The target is a nucleotidyltransferase substrate-binding family protein from Fusobacteriaceae. Its binding site spans several helices and their adjoining loops, mixing hydrophobic and charged side chains.

Target sequence: MGKRWSEKIKDLENAVSRLDEAIKDSKKIELSTLKDGVIQRFEFTLELSWKILKTYLVNEGIDCVNTPKSVMREAYKAGIIKNGEIWIEMIDDRNLTSHIYSQSMADDIYLRITKKYFKELDLLFHFLKEMNF

The starting design was an 83-residue minibinder: GKKEKERRKKIKKEIKLLKIQIFIAQTALKIYYSKDGAIYASEWLKWLGEDVDENDHEELAKVLRKKIGEKEKEIKKLEAKLQ

In silico complex, binder last:
Amino acid sequence: MGKRWSEKIKDLENAVSRLDEAIKDSKKIELSTLKDGVIQRFEFTLELSWKILKTYLVNEGIDCVNTPKSVMREAYKAGIIKNGEIWIEMIDDRNLTSHIYSQSMADDIYLRITKKYFKELDLLFHFLKEMNF
Amino acid sequence: GKKEKERRKKIKKEIKLLKIQIFIAQTALKIYYSKDGAIYASEWLKWLGEDVDENDHEELAKVLRKKIGEKEKEIKKLEAKLQ
């Protein structure tokens, strides 16, 4: 493994904290650039989340394919994530973020992040934080 | 043979999943008295079909311990199938 587990968890902690900060800032002032910042930090946090989760599942001997959706399917079976459909939506939205062409599209993704995605990312972080391997 | 090897692999995977779920419940028992930990515990129990109010900390702990016992019993049953 490139980084030690404690370093991976610290990276995820920082990512979740920075996403929370961006969400709070975006609620103070209605600016599209602040919403873009939330989306960007969401992308990074999601990327870290599924890769760390894959590392954990492989270490536990759970055969995973190398796709984010396959990792989430196994994590759901294990009870690590509770809302599998939301995690699939998150992955689909991350794939869309490189192709945002309108403010309406960005606003929709932003709202899903603030209303439900951040909660899921934060819950996963709390689980992973308690691990020691 | 091949069918017996696959059967044993499937049972061993199920045991691994149950052990992870016990670890999750034990983690919830460490943190359920905090606001974030209570939410985590309540939502995890809901995934298992238990509707326990996140503010009812005593019930959260009680049901978590019950689920641990149930899953330990299920592991023993599966382990007997590997004997």

Structures and binding effects alike were computed, and nothing was measured. The binder's helix 1 lay across target Y56, A78, I80 and M131, while helix 2 reached Y76 and K82. All mutations were in the binder.

Trial 1 made E43W on helix 2, where the glutamate had only grazed target K82 and L123. Predicted affinity decreased. No reliable pose emerged, so contacts could not explain why.

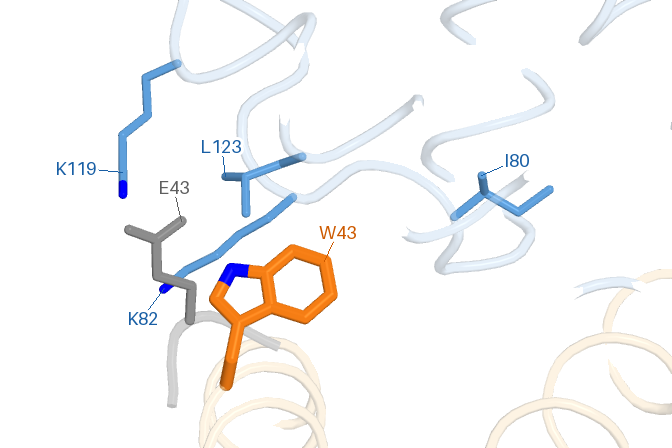
E43W is shown with the old side chain gray, the new one orange, and target I80, K82, K119 and L123 blue. The close-ups each come from a single predicted structure, whose polar contacts are dashed; the description keeps to bonds found in a majority of the models.

In trial 2, D36R replaced a helix 2 aspartate that brushed target H126. The modelled interaction got much stronger, making this the running best. The arginine lay against H126 and formed a salt bridge with target D122, suggesting that an acid had been poorly suited to that acidic neighborhood.

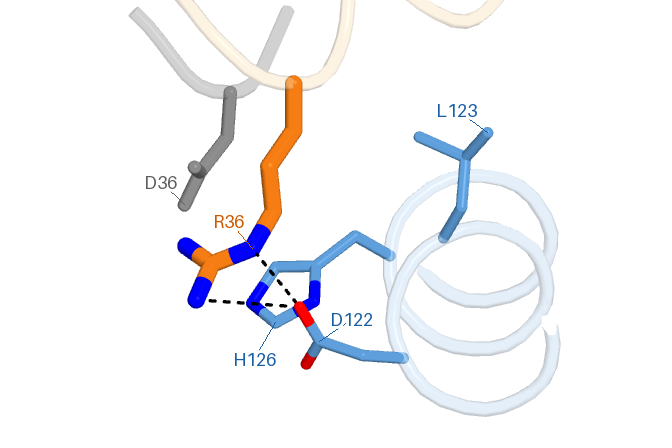
D36R is shown with target D122, L123 and H126.

Trial 3, F23P, changed a helix 1 ring resting on target Y56 and M131. The mutation was expected to hurt. Proline held no lasting contact, and binder K13 lost its salt bridge to target E74. Lacking a backbone NH, proline may also have distorted the helix.

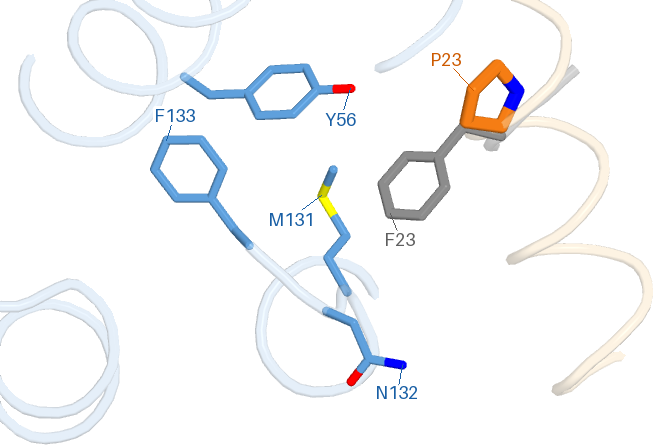
F23P appears beside target Y56, M131 and N132.

Trial 4 tried F23Y/I24V, altering that ring and the neighboring isoleucine, which sat on target G79, I80 and F127. Predicted affinity increased, and both mutations were carried forward. Each residue kept its partners, and the tyrosine added a hydrogen bond to the backbone of target N132. Binder I20 also regained contact with I80, so either the new bond or a closer fit could have been responsible.

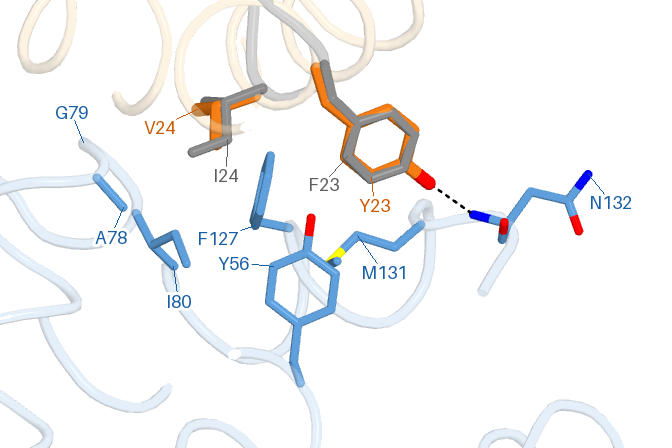
F23Y/I24V is drawn with target Y56, I80, F127, M131 and N132.

Trial 5 combined L17G/Y40M. The helix 1 leucine had touched target I62, K77 and A78, while the helix 2 tyrosine lay on F127 and hydrogen-bonded to K82 and the I80 backbone. The modelled interaction got far weaker, with no dependable pose. Glycine removes the side chain and destabilizes helices, and methionine has no hydroxyl, so either could have been to blame.

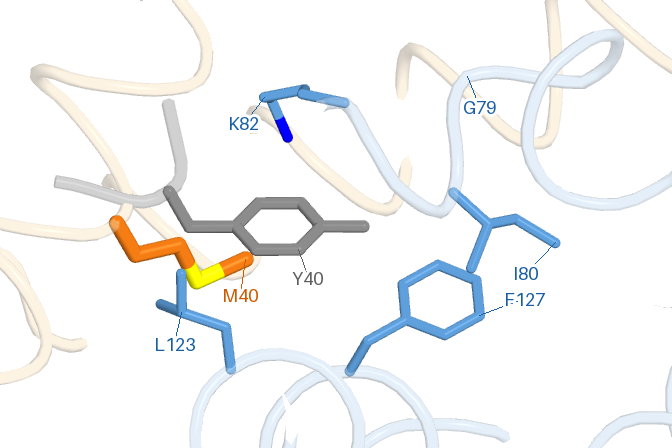
Y40M is shown among target I80, K82 and F127.

In trial 6, K30E reversed the charge of a helix 1 lysine hydrogen-bonded to the backbone of target E130. Predicted affinity decreased sharply. The glutamate found no stable partner, probably because it could not donate that bond and was repelled by E130.

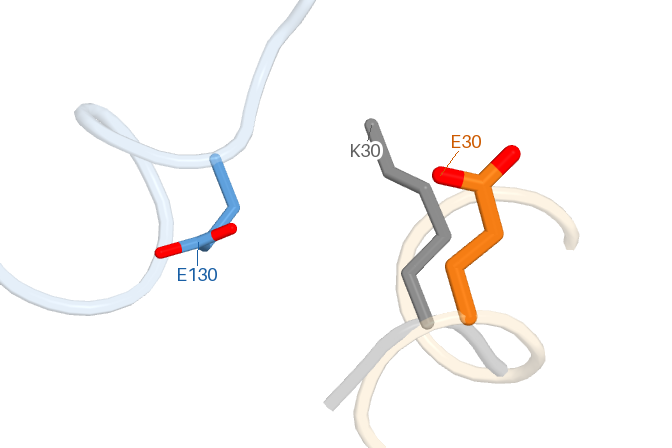
K30E appears with target E130.

Trial 7 made W47F on helix 2, where tryptophan covered target Y76, G79 and K82. This was expected to hurt badly. Phenylalanine reached only Y76, suggesting that the larger ring was needed to extend over the loop.

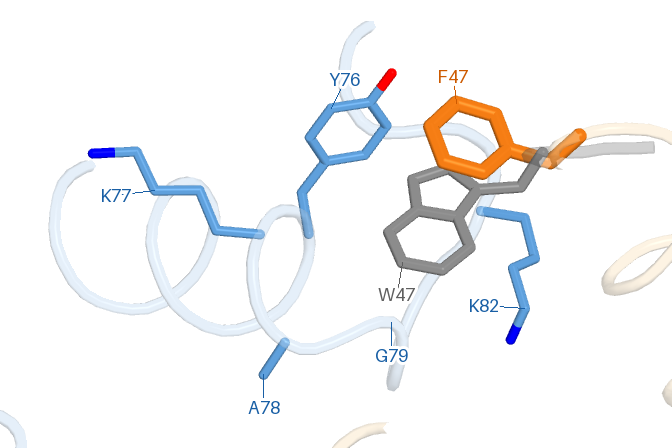
W47F is drawn against target Y76, G79 and K82.

Trial 8, Y23L/V24W, replaced the tyrosine contacting target Y56, M131 and N132 and the valine on G79, I80 and F127. A much weaker modelled interaction followed. Leucine kept only M131, while tryptophan left G79, hydrogen-bonded to Y56 and reached target L124 and L128. Those additions may not have repaid the lost tyrosine contacts or the cost of accommodating a bulky ring.

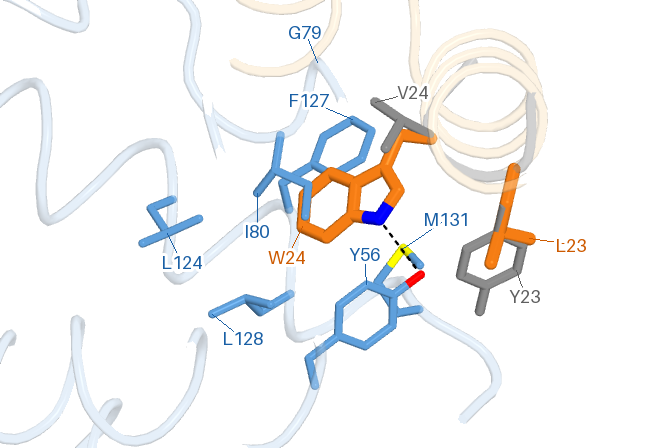
Y23L/V24W is shown with target Y56, L124, F127, L128 and M131.

Trial 9 paired I31H/W47D, changing a helix 1 isoleucine against target E130 and the tryptophan over Y76, G79 and K82. Predicted affinity decreased steeply. Histidine gained a hydrogen bond to E130, but aspartate only skimmed the target. Given trial 7, losing the large ring was the likelier cause.

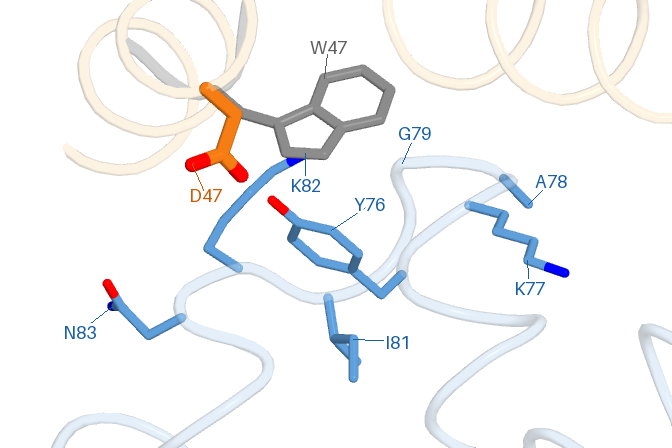
W47D appears near target Y76, G79, K82 and N83.

In trial 10, L17Y replaced the leucine lying on target I62, K77 and A78. Predicted affinity was essentially unchanged, and leucine stayed. Tyrosine kept those contacts and hydrogen-bonded to target E74, but binder K13 lost its salt bridge to E74, perhaps an even trade.

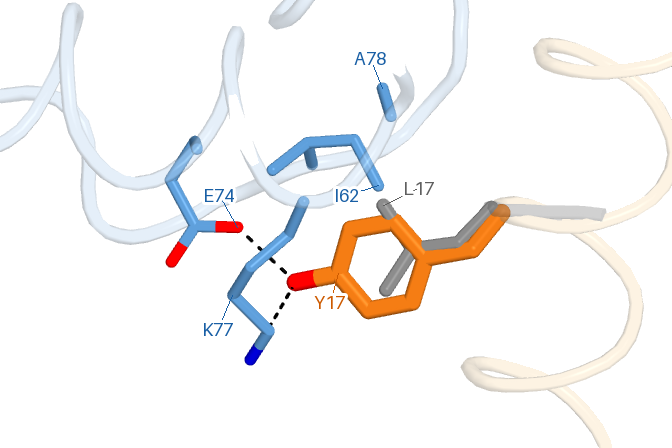
L17Y is drawn with target I62, E74, K77 and A78.

Trial 11 made T27R/R36N. The helix 1 threonine had sat against target F127 and E130, and the arginine against D122 and H126. Together the mutations were expected to hurt greatly. Binder R27 retained only E130, N36 had no persistent contact, and Y23 lost its hydrogen bond. Both helices seemed to have loosened their hold, though the two effects could not be separated.

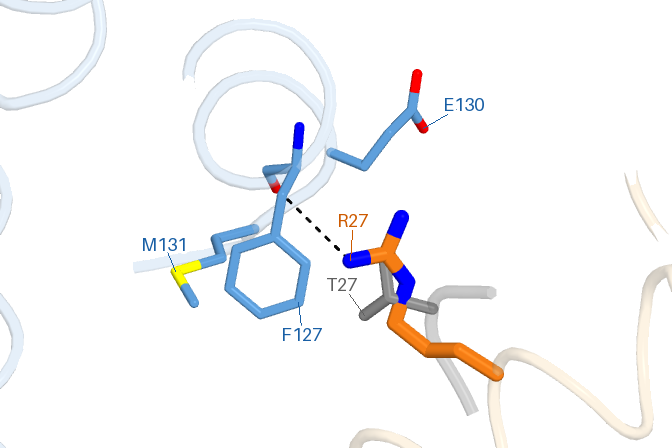
T27R is shown beside target F127, E130 and M131.

Trial 12, I31L, exchanged the isoleucine against target E130 for its isomer. The modelled interaction got weaker. Leucine still touched E130, and the contacts offered no clear explanation.

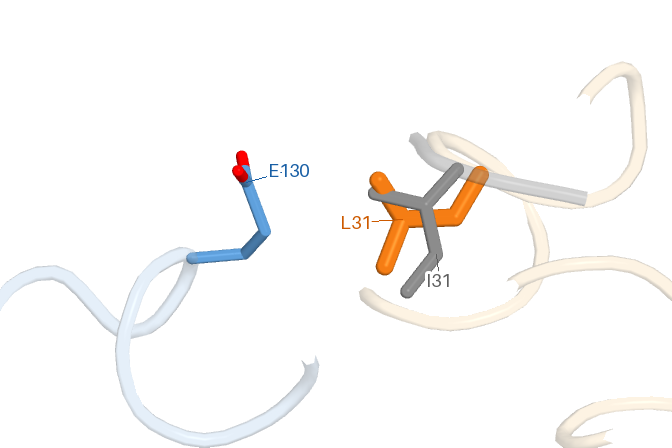
I31L appears next to target E130.

Trial 13 introduced R36V/W44F on helix 2, where arginine engaged target D122 and H126 and tryptophan leaned on K82. Predicted affinity increased, and this became the running best. Valine kept H126 without the salt bridge, while phenylalanine touched both G79 and K82, and binder W47 gained target K77. The smaller ring may have seated the helix better on the loop, but neither mutation was tested alone.

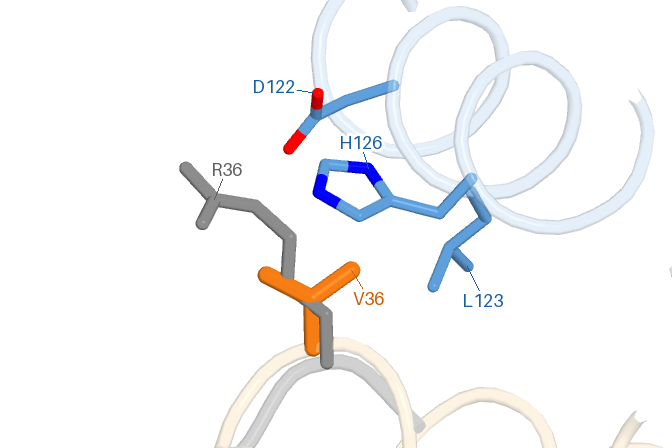
R36V is drawn with target D122, L123 and H126.

In trial 14, K30V/V36R changed the lysine, by then only grazing target E130, and the valine on H126. The modelled interaction weakened greatly. Arginine recovered its salt bridge to target D122, and the new valine scarcely met E130. Since arginine had been favorable in trial 2, suspicion fell on losing the lysine's charge.

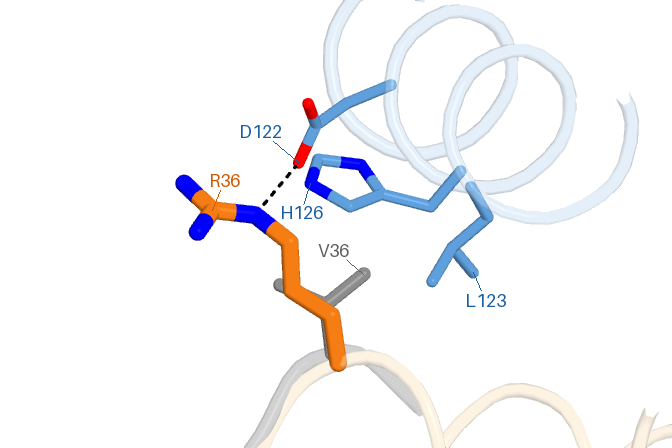
V36R is shown near target D122, L123 and H126.

Trial 15 tried V24M/K30I, replacing the valine on target G79, I80 and F127 and the same lysine near E130. There was a large decrease in predicted affinity, and the binder could not be placed with confidence. Crowding by methionine and loss of the positive charge were both plausible causes.

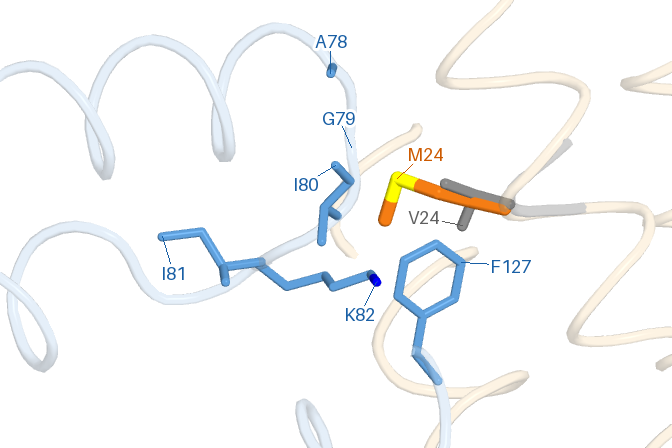
V24M is laid onto the earlier design's pose, beside target G79, I80 and F127.

Trial 16, K13M/Y40F, altered the helix 1 lysine paired with target E74 and the tyrosine hydrogen-bonded to I80 and K82. The modelled interaction held about level, and neither mutation was kept. Those polar contacts disappeared, but phenylalanine still lay on target K82, L123 and F127, suggesting that the ring mattered more than its hydroxyl.

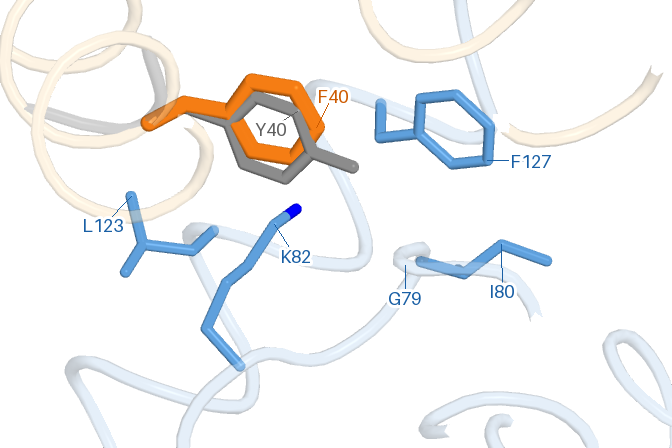
Y40F appears among target I80, K82, L123 and F127.

In trial 17, V24S put serine where valine met target G79, I80 and F127. It was expected to hurt severely. Serine hardly reached those residues, and binder Y40 lost its bond to the I80 backbone. A small polar side chain probably left this hydrophobic patch underfilled.

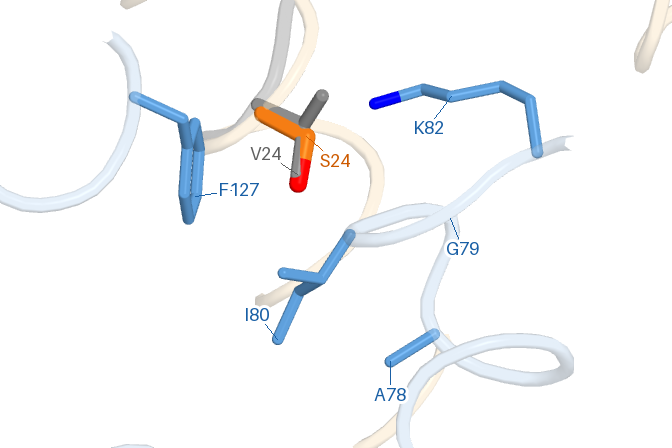
V24S is drawn against target G79, I80 and F127.

Trial 18 combined T27V/K30R, at the threonine on target F127 and E130 and the lysine near E130. Predicted affinity hardly moved, so the running best stood. Valine kept the threonine's contacts, and arginine hydrogen-bonded to the E130 backbone. Preserving shape at one position and charge at the other apparently sufficed.

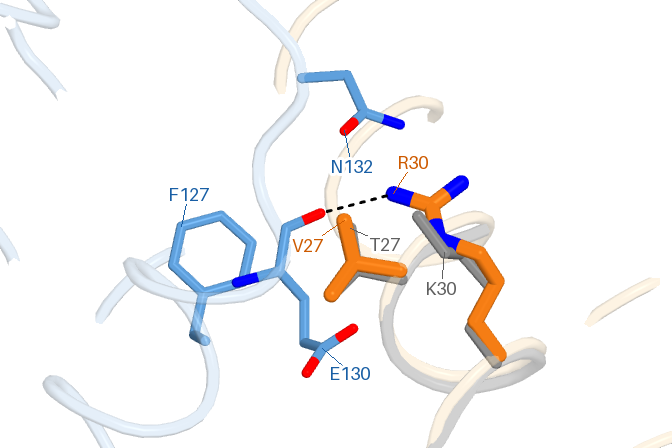
T27V/K30R is shown with target F127, E130 and N132.

Trial 19 made Y23K/E43Q. The tyrosine had rested on target F127 and M131, while the glutamate touched K82, hydrogen-bonded to N83 and paired with K119, close to E120. The modelled interaction stayed about the same, and the pair was not adopted. Lysine formed a salt bridge with target E60, while glutamine made only marginal contact. The new bridge and relief of repulsion from E120 may have offset the losses.

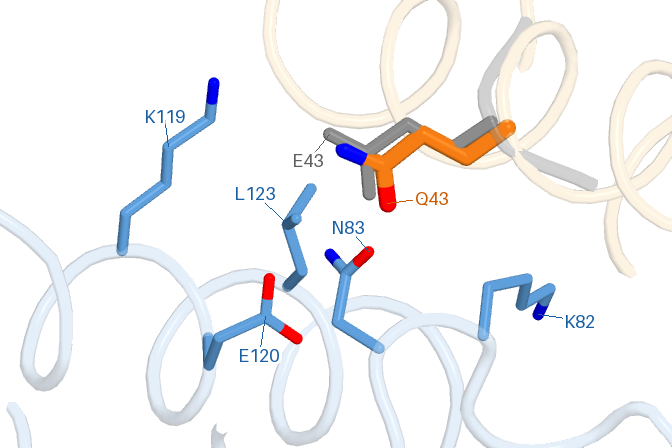
E43Q appears beside target K82, N83, K119 and E120.

The best design overall came from trial 13 and carried F23Y/I24V/D36V/W44F relative to the start, with a confidently modelled interface and much higher predicted affinity.

Final sequence: GKKEKERRKKIKKEIKLLKIQIYVAQTALKIYYSKVGAIYASEFLKWLGEDVDENDHEELAKVLRKKIGEKEKEIKKLEAKLQ

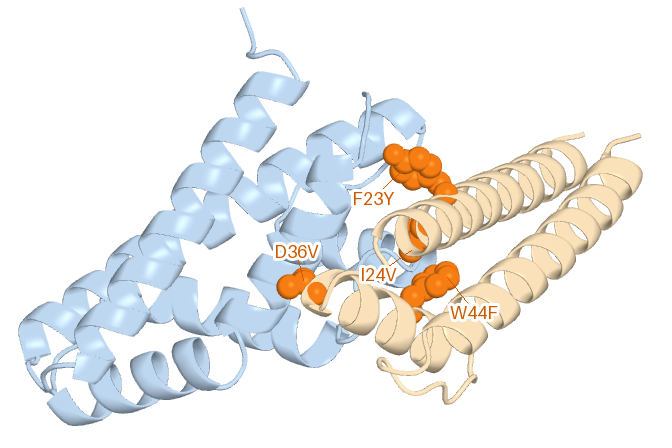
The final complex is shown with the target pale blue, the binder pale orange, and side chains that differ from the start as orange spheres.

Against this target, the predictions favored a closely fitted, largely hydrophobic face covering the target's G79 to K82 loop and F127. On binder helix 1, that meant L17 and I20 near target A78, a compact nonpolar valine at 24, threonine or valine at 27, and isoleucine rather than leucine at 31. Tyrosine suited position 23, although lysine was tolerated alongside E43Q. Position 30 appeared to need a positive charge near target E130, since every variant without one fared far worse.

On binder helix 2, the predictions favored an aromatic ring at 40, tryptophan at 47, and valine at 36 together with phenylalanine at 44. They argued against acids at 30 or 36, proline at 23, tryptophan at 43, serine at 24 and smaller residues at 47. Glycine at 17 and bulky residues at 24 or 27 also looked unfavorable, though these were seen only in paired mutations.